Antibody Fv variants against peptidyl-tRNA hydrolase from Parachela

Target sequence, possibly one domain of the protein: MSAAQRGLYPTSDFVPKAECLRELTGMGFDQETCIQALFYTGNNNTDAAVSWVFDNQGMSPQVGGMLRAGNPAGDWGGIVADGECKMVIVVNSALKMSPGKIAAQSAHAAIGAYRMIWESDGSAGNEQKSWLRKWEMDGETTIVLSGDDAPHLESLEQRAKDRGLVVLIVSDAGRTEVASGAKTALCIFGEKDKVDSITRSLQVFR

Starting Fv, with heavy (H:) and light (L:) chains each numbered sequentially: VH: QVQLLESGAELARPGASVKLSCKASGYTFTSYDMQWVRQRPGQGLEWIGAINPKYGTTRYSQKFKGKATLTADTSSSTASMQLSSLASEDSAVYYCARLTDPRHYWGQGTSVTVSS VL: DIQMTQSPSSLSASLGGKVTITCKANQDIGNELAWYQHKPGKGPRLLIYYAKFLKSGISSRFSGSGSGRDYSFSISNLEPEDAATYYCLQLEDFPLTFGGGTKLEIK

Co-folded model of the target and the binder:
Amino acid sequence: MSAAQRGLYPTSDFVPKAECLRELTGMGFDQETCIQALFYTGNNNTDAAVSWVFDNQGMSPQVGGMLRAGNPAGDWGGIVADGECKMVIVVNSALKMSPGKIAAQSAHAAIGAYRMIWESDGSAGNEQKSWLRKWEMDGETTIVLSGDDAPHLESLEQRAKDRGLVVLIVSDAGRTEVASGAKTALCIFGEKDKVDSITRSLQVFR
Amino acid sequence: QVQLLESGAELARPGASVKLSCKASGYTFTSYDMQWVRQRPGQGLEWIGAINPKYGTTRYSQKFKGKATLTADTSSSTASMQLSSLASEDSAVYYCARLTDPRHYWGQGTSVTVSS
Amino acid sequence: DIQMTQSPSSLSASLGGKVTITCKANQDIGNELAWYQHKPGKGPRLLIYYAKFLKSGISSRFSGSGSGRDYSFSISNLEPEDAATYYCLQLEDFPLTFGGGTKLEIK
Repeated sequence: MSAAQRGLYPTSDFVPKAECLRELTGMGFDQETCIQALFYTGNNNTDAAVSWVFDNQGMSPQVGGMLRAGNPAGDWGGIVADGECKMVIVVNSALKMSPGKIAAQSAHAAIGAYRMIWESDGSAGNEQKSWLRKWEMDGETTIVLSGDDAPHLESLEQRAKDRGLVVLIVSDAGRTEVASGAKTALCIFGEKDKVDSITRSLQVFR
Repeated sequence: QVQLLESGAELARPGASVKLSCKASGYTFTSYDMQWVRQRPGQGLEWIGAINPKYGTTRYSQKFKGKATLTADTSSSTASMQLSSLASEDSAVYYCARLTDPRHYWGQGTSVTVSS
Repeated sequence: DIQMTQSPSSLSASLGGKVTITCKANQDIGNELAWYQHKPGKGPRLLIYYAKFLKSGISSRFSGSGSGRDYSFSISNLEPEDAATYYCLQLEDFPLTFGGGTKLEIK
């Protein structure tokens, strides 16, 4: 795991402020997420911590809490992963895509990754399906982040592959004569701690 | 444009302390660790340590524990390194750096000379 | 701690030629490796990140490869401006560690 990319994390002696932690967990966020949020936002302001979670998790606590509160339809007879899972979509900012194009390319990335998991076979495919089931049950946490350009997206793709994550890079068939197969968006999916180790330093797309 | 602007050259006597600064601009200072690296005359690059500017969390190379102290001032976007109990072997060029892919940034280097 | 062994320590080559520099880690570093060019009086210049990806604006004459513990860096079609000291840096774990450096001279 890249020390320089993921930065300096909370040490084991970080003590979250109990009032803030209780308030955040009461909103439906899991305890580990709340501890990270309090660490990165100064351990004294629940509103700042909630804002951090939205910037890094892509979900409201109301929706997540309802889904985690035992929707039986989300557990359809497969093995479910033990730990949290996360989807990140990295957008190629150099292409200066319109908001509508970004939305479409992000959807292609998410759907493509989802389909790839369901079409996969063997023990690796079974593990990926277990991640997908956990992610669905927990409210489908998704964050859209900014990547610099195509080489940057490709480096993130390779880093994700090296860590055994699900990864799909979207190429636009593009009708420009000078650029074919432009790399527009990248989906990275899997266990939250591994996804975070790759994407923590990226800025939220704006 | 991202820029790391280091403080000027230092001349110090043995046993003294100096404080080197690195002013960051062109990016959100609190979102990235700041690394410190040195190069002694005729030697390679050595990592000294890193600081998370938002929370002040630090990590040091074992060689520099007790020698270097890293701090960050978020209001001025400035990382600092204090070198204590200076000796002739502390004479070197000192760099600050942001080493997050896909673009790494380095200061121009600060020369520290300890006259024996 | 991760130790990086860089070879050779110095190298002399002709214009238009090709050189290769290696770095070996004492443990698997998962491609978390950068290659730098360093000239006197300047800060190090990033050439390659994550073992093989060319930094934006850097000539494709520079390339990187390798995996696990064993990494290579090459310069093709050598130019006079390539005279410098080159370093690998592992970024996998603290403490971050550099290779010993390779001084390249152009004849």

All structures here are computed models of target and binder, and the binding outcomes are predicted from them, not measured.

Variant 1. H:I51V + L:F53H ranks far lower than the starting design, which remains the baseline. H:Ile51 in CDR-H2 only grazes the target's Leu8, whereas L:Phe53 in CDR-L2 lies against Glu154, Ser155 and Gln158 on a target helix. The variant yields no reliable binding pose. Histidine is smaller and more polar than phenylalanine and may cover that helix less well, but the valine could also contribute.

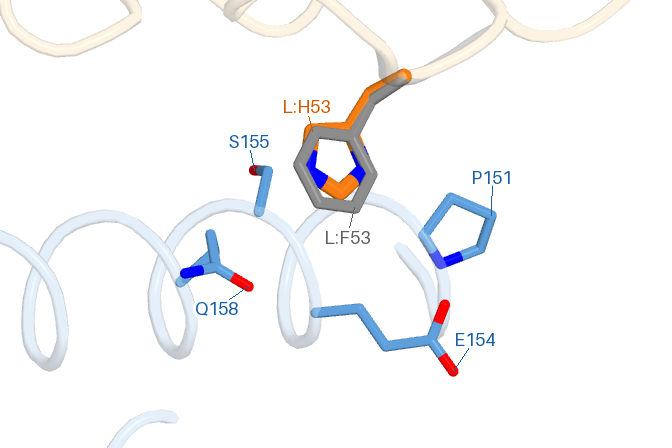
L:F53H overlaid on the baseline pose near Glu154, Ser155 and Gln158, with the old side chain gray, the new one orange and target residues blue. Only one of the repeated predictions is pictured each time, with dashes for its possible hydrogen bonds; some don't hold up in repeat predictions, and the text doesn't count them.

Variant 2. H:N52R also ranks far lower. In the baseline, H:Asn52 in CDR-H2 rests against the target's Leu8 and hydrogen-bonds to its backbone. With arginine, the model cannot place the antibody with confidence. A short amide suits a close approach to a backbone, and a long, charged side chain probably cannot fit the same space.

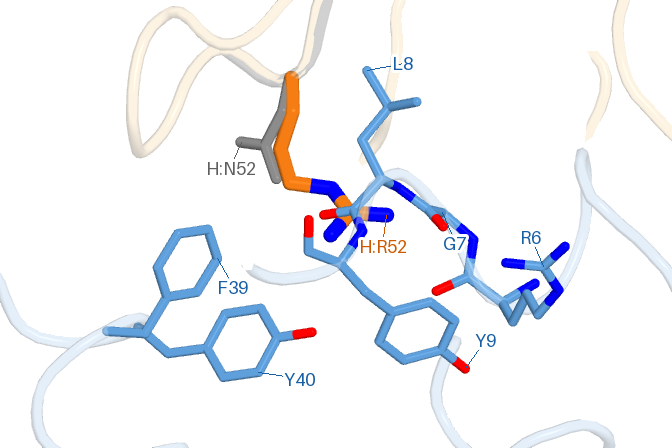
H:N52R overlaid on the baseline pose near the target's Gly7, Leu8 and Tyr9.

Variant 3. With H:P102Q, the design ranks far below the baseline. H:Pro102 in CDR-H3 packs against the target's Asp148 and His152, and no dependable pose emerges once it is replaced. Proline restricts the backbone as well as offering a compact nonpolar surface. Flexible glutamine may therefore loosen the loop that positions H:Asp101 and H:Arg103 for salt bridges with the target's Arg159 and Asp148, respectively.

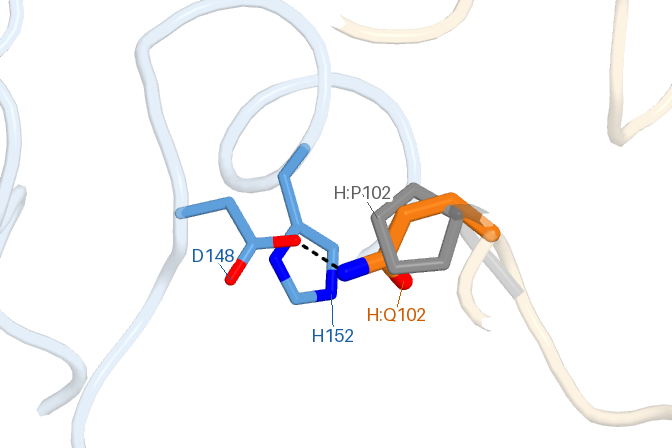
H:P102Q beside the target's Asp148 and His152.

Variant 4. H:T57I + L:G30L ranks higher and becomes the baseline. In CDR-H2, H:Thr57 touches only the target's Leu8, while isoleucine extends across Leu8, Tyr9 and Pro10. It keeps threonine's branched shape but drops the hydroxyl, a sensible match for this hydrophobic stretch. Neither glycine nor leucine at L:30 in CDR-L1 makes a steady contact, although L:Leu91 gains a backbone hydrogen bond with the target's Ala4. The wider packing is a plausible source of the gain, but neither mutation is tested alone.

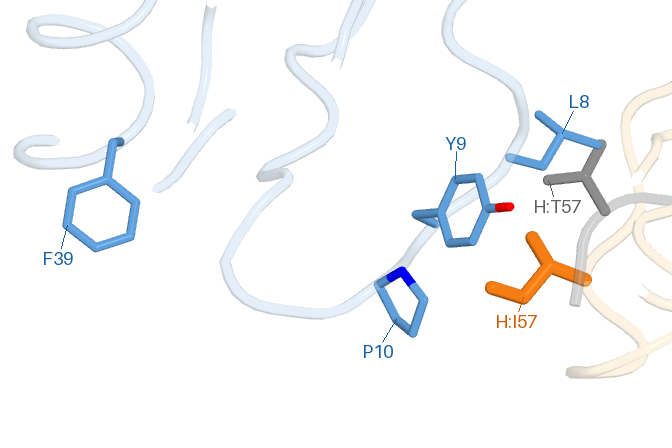
H:T57I beside the target's Leu8, Tyr9 and Pro10.

Variant 5. H:D33R + H:I57L ranks far lower, and its placement on the target is unreliable. H:Asp33 in CDR-H1 normally nestles against the target's Gly7 and Leu8 and hydrogen-bonds to the Leu8 backbone. Arginine reverses the charge and adds considerable length there. Leucine keeps H:57 hydrophobic but shifts the branch point of the side chain covering Leu8 to Pro10. The arginine is the more drastic change and the likelier cause, though the pair cannot be separated.

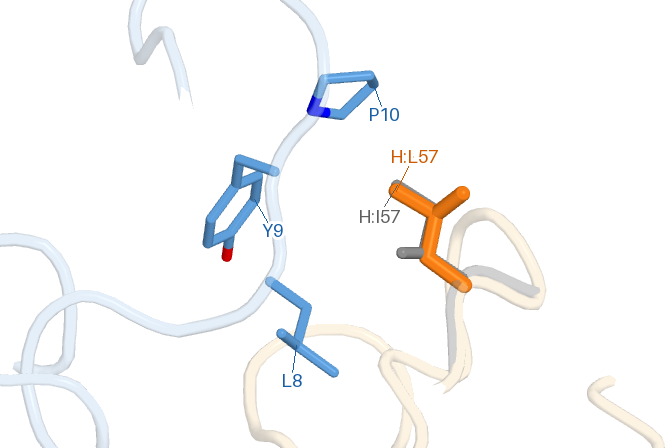
H:I57L overlaid on the baseline pose near the target's Leu8, Tyr9 and Pro10.

Variant 6. L:E32V + L:E92L falls far lower in the ranking, with no convincing pose. In the baseline, L:Glu32 in CDR-L1 forms salt bridges with the target's Arg159 and Arg163 and hydrogen-bonds to Ser2. L:Glu92 in CDR-L3 holds the target's N-terminus through packing on Met1 and hydrogen bonds to the Met1 and Ala3 backbone. Making both residues hydrophobic removes negative charge from a positive, polar patch, which probably leaves the arginines without suitable partners.

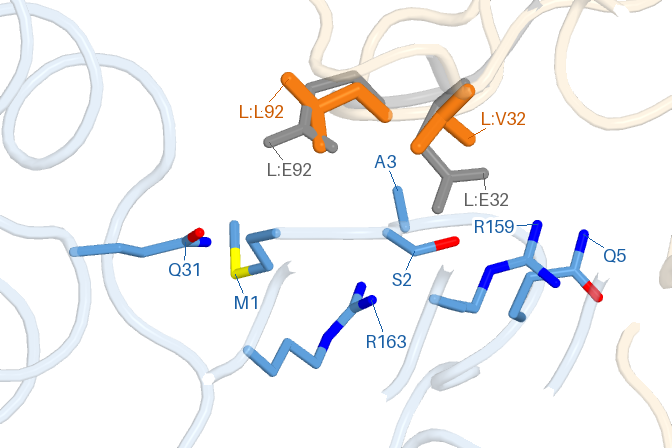
L:E32V + L:E92L overlaid on the baseline pose near the target's Met1, Ser2, Ala3, Arg159 and Arg163.

Variant 7. L:Y50D ranks far lower too. L:Tyr50 in CDR-L2 lays its ring against the target's Gln158 and Arg159 and hydrogen-bonds to Asp162. The aspartate variant has no trustworthy pose. An acid might seem attractive near arginine, but this one gives up the ring's packing surface and may be repelled by Asp162.

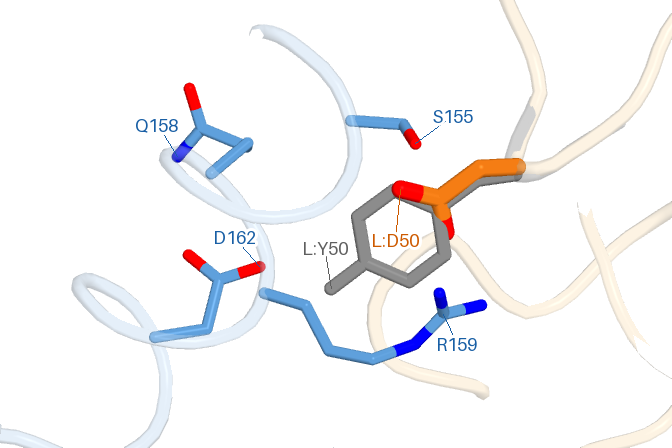
L:Y50D overlaid on the baseline pose near the target's Gln158, Arg159 and Asp162.

Variant 8. H:Y55N + H:I57H ranks far below the baseline. H:Tyr55 and H:Ile57 together cover the target's Tyr9 and Pro10, with the isoleucine also reaching Leu8. Neither replacement keeps a steady contact. The pose shifts, and H:Asp33 loses its hold on Gly7 and Leu8, including the backbone hydrogen bond. This suggests that nonpolar packing by CDR-H2 helps keep the target loop in place for its other partners.

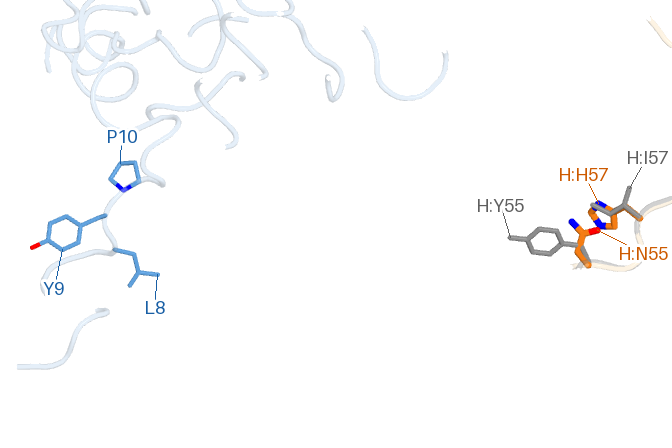
H:Y55N + H:I57H beside the target's Leu8, Tyr9 and Pro10.

Variant 9. L:F53L ranks lower. Where phenylalanine spans the target's Glu154, Ser155 and Gln158, leucine only brushes Ser155. Contacts also rearrange farther away: H:Arg59 gains a hydrogen bond to the target's Tyr9 backbone, while H:Tyr32 and H:Asn52 lose theirs to the backbones of Ser201 and Leu8. Hydrophobicity alone seems insufficient at L:53. A broad, nonpolar ring appears to matter, which is also consistent with the histidine in variant 1.

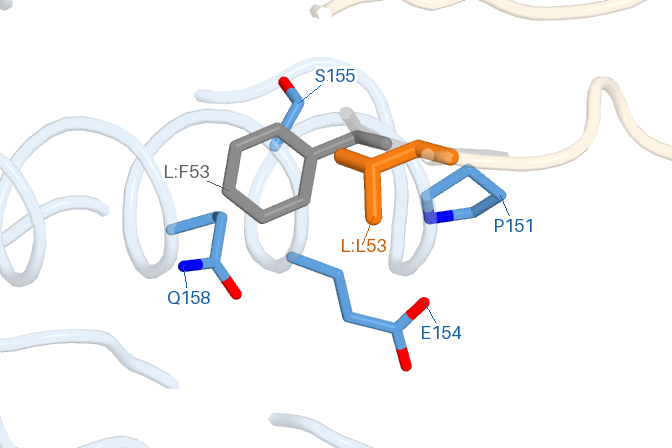
L:F53L beside the target's Glu154, Ser155 and Gln158.

Variant 10. H:T100V + L:E32D ranks higher, and both mutations join the baseline. Valine at H:100 in CDR-H3 has the same faint contact with the target's Ala4, Gln5 and Ser201 as threonine. The shorter acid at L:32 lets go of Ser2 but keeps the salt bridges with Arg159 and Arg163. Nearby, L:Leu30 now packs against Arg163, and L:Glu92 exchanges its hydrogen bond to the Met1 backbone for one to the Ser2 backbone. H:Asp101 loses its packing on Gln5. Aspartate may let CDR-L1 settle closer to the helix while preserving the charge, but the valine's share of the gain is unknown.

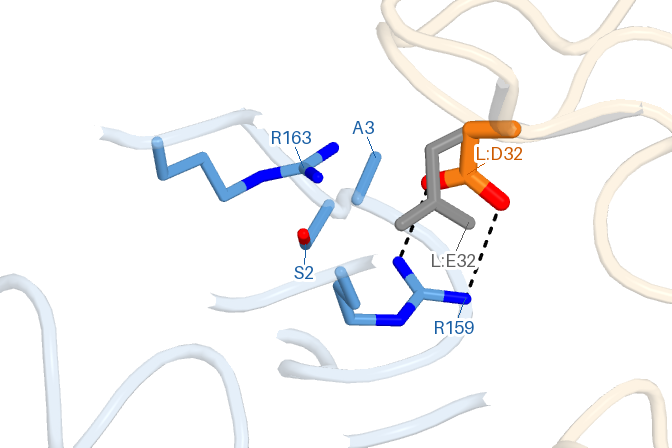
L:E32D near the target's Ser2, Arg159 and Arg163, with the previous binder overlaid on the new pose.

Variant 11. With L:L30Y, the design ranks lower. L:Leu30 packs against the target's Arg163, whereas tyrosine only skims Asp162 and Arg163. L:Asp32 gains a hydrogen bond to Ser2, but across the interface H:Tyr55 and H:Ile57 lose Pro10, and H:Arg59 loses Leu8. The larger, stiffer side chain may fit poorly beside the arginine and nudge the heavy chain away from its loop.

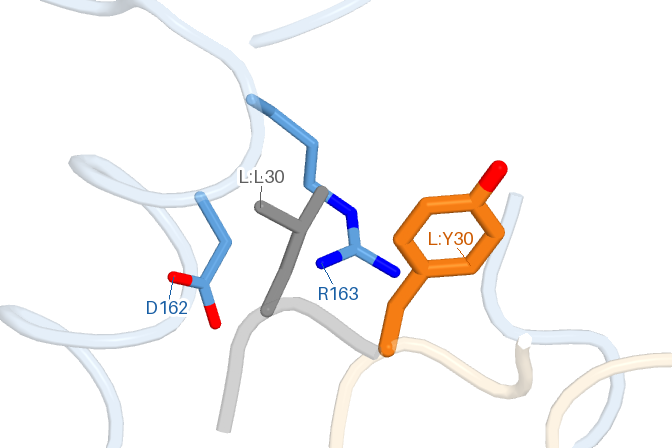
L:L30Y beside the target's Asp162 and Arg163.

Variant 12. H:I57Y + L:L91I ranks lower than the baseline. Tyrosine at H:57 gives up isoleucine's packing on the target's Tyr9 and Pro10 and makes only glancing contact with Leu8. In CDR-L3, isoleucine at L:91 retains leucine's packing on Ala4 and backbone hydrogen bonds with Ala3 and Ala4. It also gains a hydrogen bond to Ser2, as does L:Asp32, while L:Glu92 loses its backbone pairing with that residue. Since the light chain's contacts largely survive, the lost packing at H:57 is the more likely explanation.

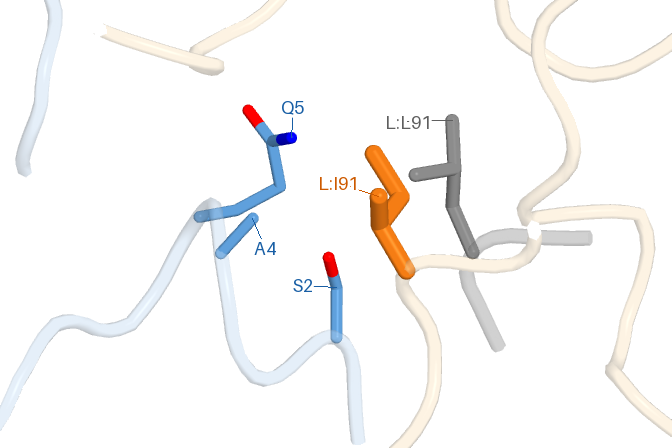
L:L91I beside the target's Ser2, Ala4 and Gln5.

Variant 13. H:Y55I + L:D32V ranks far lower, and the model settles on no credible pose. The mutations remove an aromatic ring from the target's Pro10 and an acid from Arg159 and Arg163. Valine at L:32 also appears in variant 6, with the same result, which supports a need for negative charge there. Each case includes a second mutation, however, so the evidence is indirect.

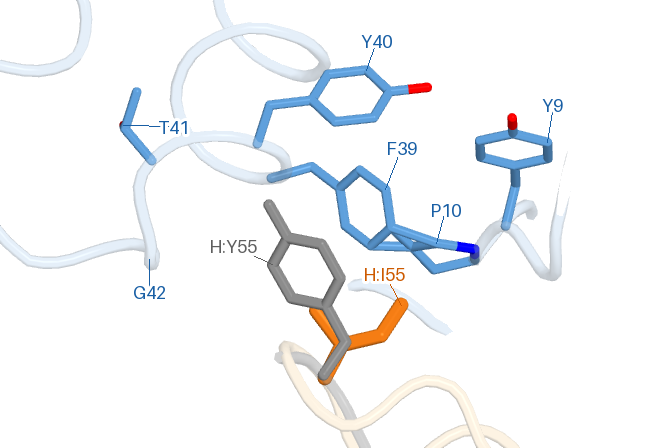
H:Y55I overlaid on the baseline pose near the target's Tyr9, Pro10 and Tyr40.

Variant 14. H:K54E ranks higher and is carried forward into the baseline. Neither lysine nor glutamate at this CDR-H2 position contacts the target steadily. Elsewhere, L:Glu92 regains its hydrogen bond to the target's Met1 backbone and L:Phe53 loses its packing on Gln158. These contacts do not explain the gain. Reversing the charge might improve longer-range electrostatics, perhaps with the target's Arg22, but that is conjecture.

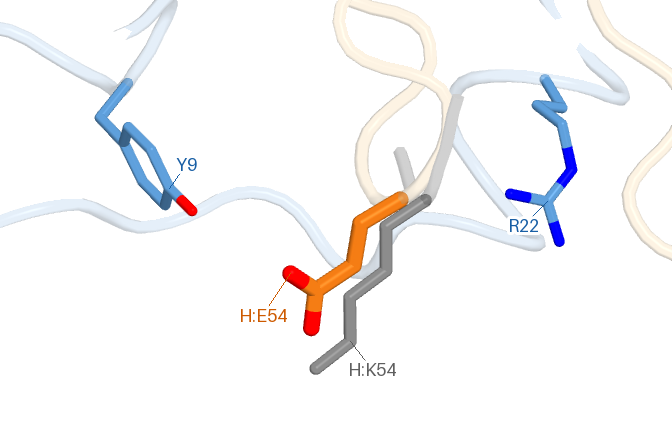
H:K54E with the target's Tyr9 and Arg22, the previous binder overlaid on the new pose.

Variant 15. H:A50L + H:I51Y ranks lower, leaving the baseline unchanged. Both original CDR-H2 residues lightly touch the target's Leu8, and neither larger replacement makes a steady contact. Although L:Phe53 recovers Gln158, H:Asp33 loses its packing on Gly7 and Leu8, and H:Asn52 loses its hydrogen bond to the Leu8 backbone. The added bulk probably distorts the site that receives this target loop.

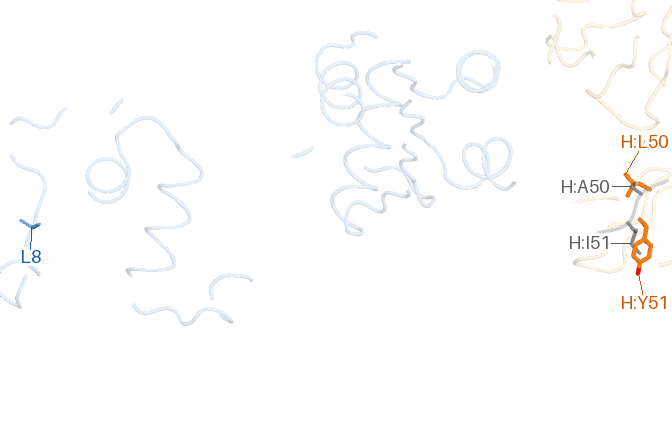
H:A50L + H:I51Y beside the target's Leu8.

The best design overall is variant 14, which carries H:K54E + H:T57I + H:T100V + L:G30L + L:E32D. It ranks far higher than the starting design in predicted binding, and its interface is modelled with confidence.

Final sequence: VH: QVQLLESGAELARPGASVKLSCKASGYTFTSYDMQWVRQRPGQGLEWIGAINPEYGITRYSQKFKGKATLTADTSSSTASMQLSSLASEDSAVYYCARLVDPRHYWGQGTSVTVSS VL: DIQMTQSPSSLSASLGGKVTITCKANQDILNDLAWYQHKPGKGPRLLIYYAKFLKSGISSRFSGSGSGRDYSFSISNLEPEDAATYYCLQLEDFPLTFGGGTKLEIK

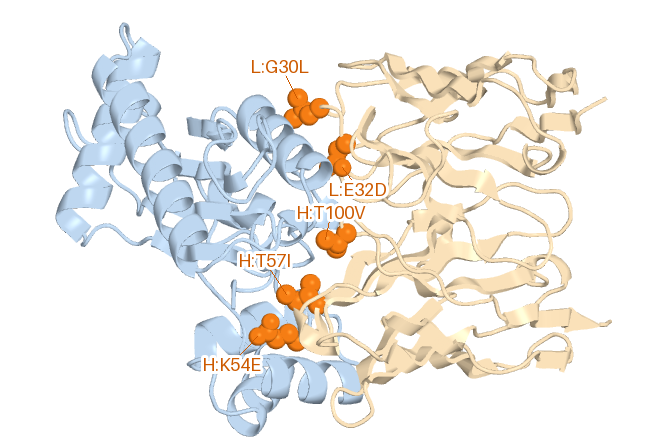
The final complex, with the target pale blue, the binder pale orange and side chains that differ from the start shown as orange spheres.

On the target's loop from Gly7 to Pro10, the predictions favor short polar side chains at H:33 and H:52 that can hydrogen-bond to the Leu8 backbone. Beside them, the best design uses tyrosine at H:55 and isoleucine at H:57 for hydrophobic packing. At the target's N-terminus, L:Leu91 and L:Glu92 provide backbone hydrogen bonds, and L:Phe94 packs against Ala3 and Leu8.

Along the target's helix from Pro151 to Arg163, the predictions favor aromatic rings at L:50 and L:53, leucine over tyrosine at L:30, and acids facing the arginines. In the final model, L:Asp32 and H:Asp101 pair with Arg159, and L:Glu92 pairs with Arg163. CDR-H3 does best with proline at H:102, next to the salt bridge from H:Arg103 to the target's Asp148. Just outside the contact surface, glutamate is preferred to lysine at H:54.

The changes to avoid, on these predictions, are long or bulky side chains crowding Leu8, polar replacements over Tyr9 and Pro10, hydrophobic residues in place of the light-chain acids, and loss of the rings or proline that lie against the helix. The evidence is firmest at H:52, H:54, H:102, L:30, L:50 and L:53, where mutations are tested singly.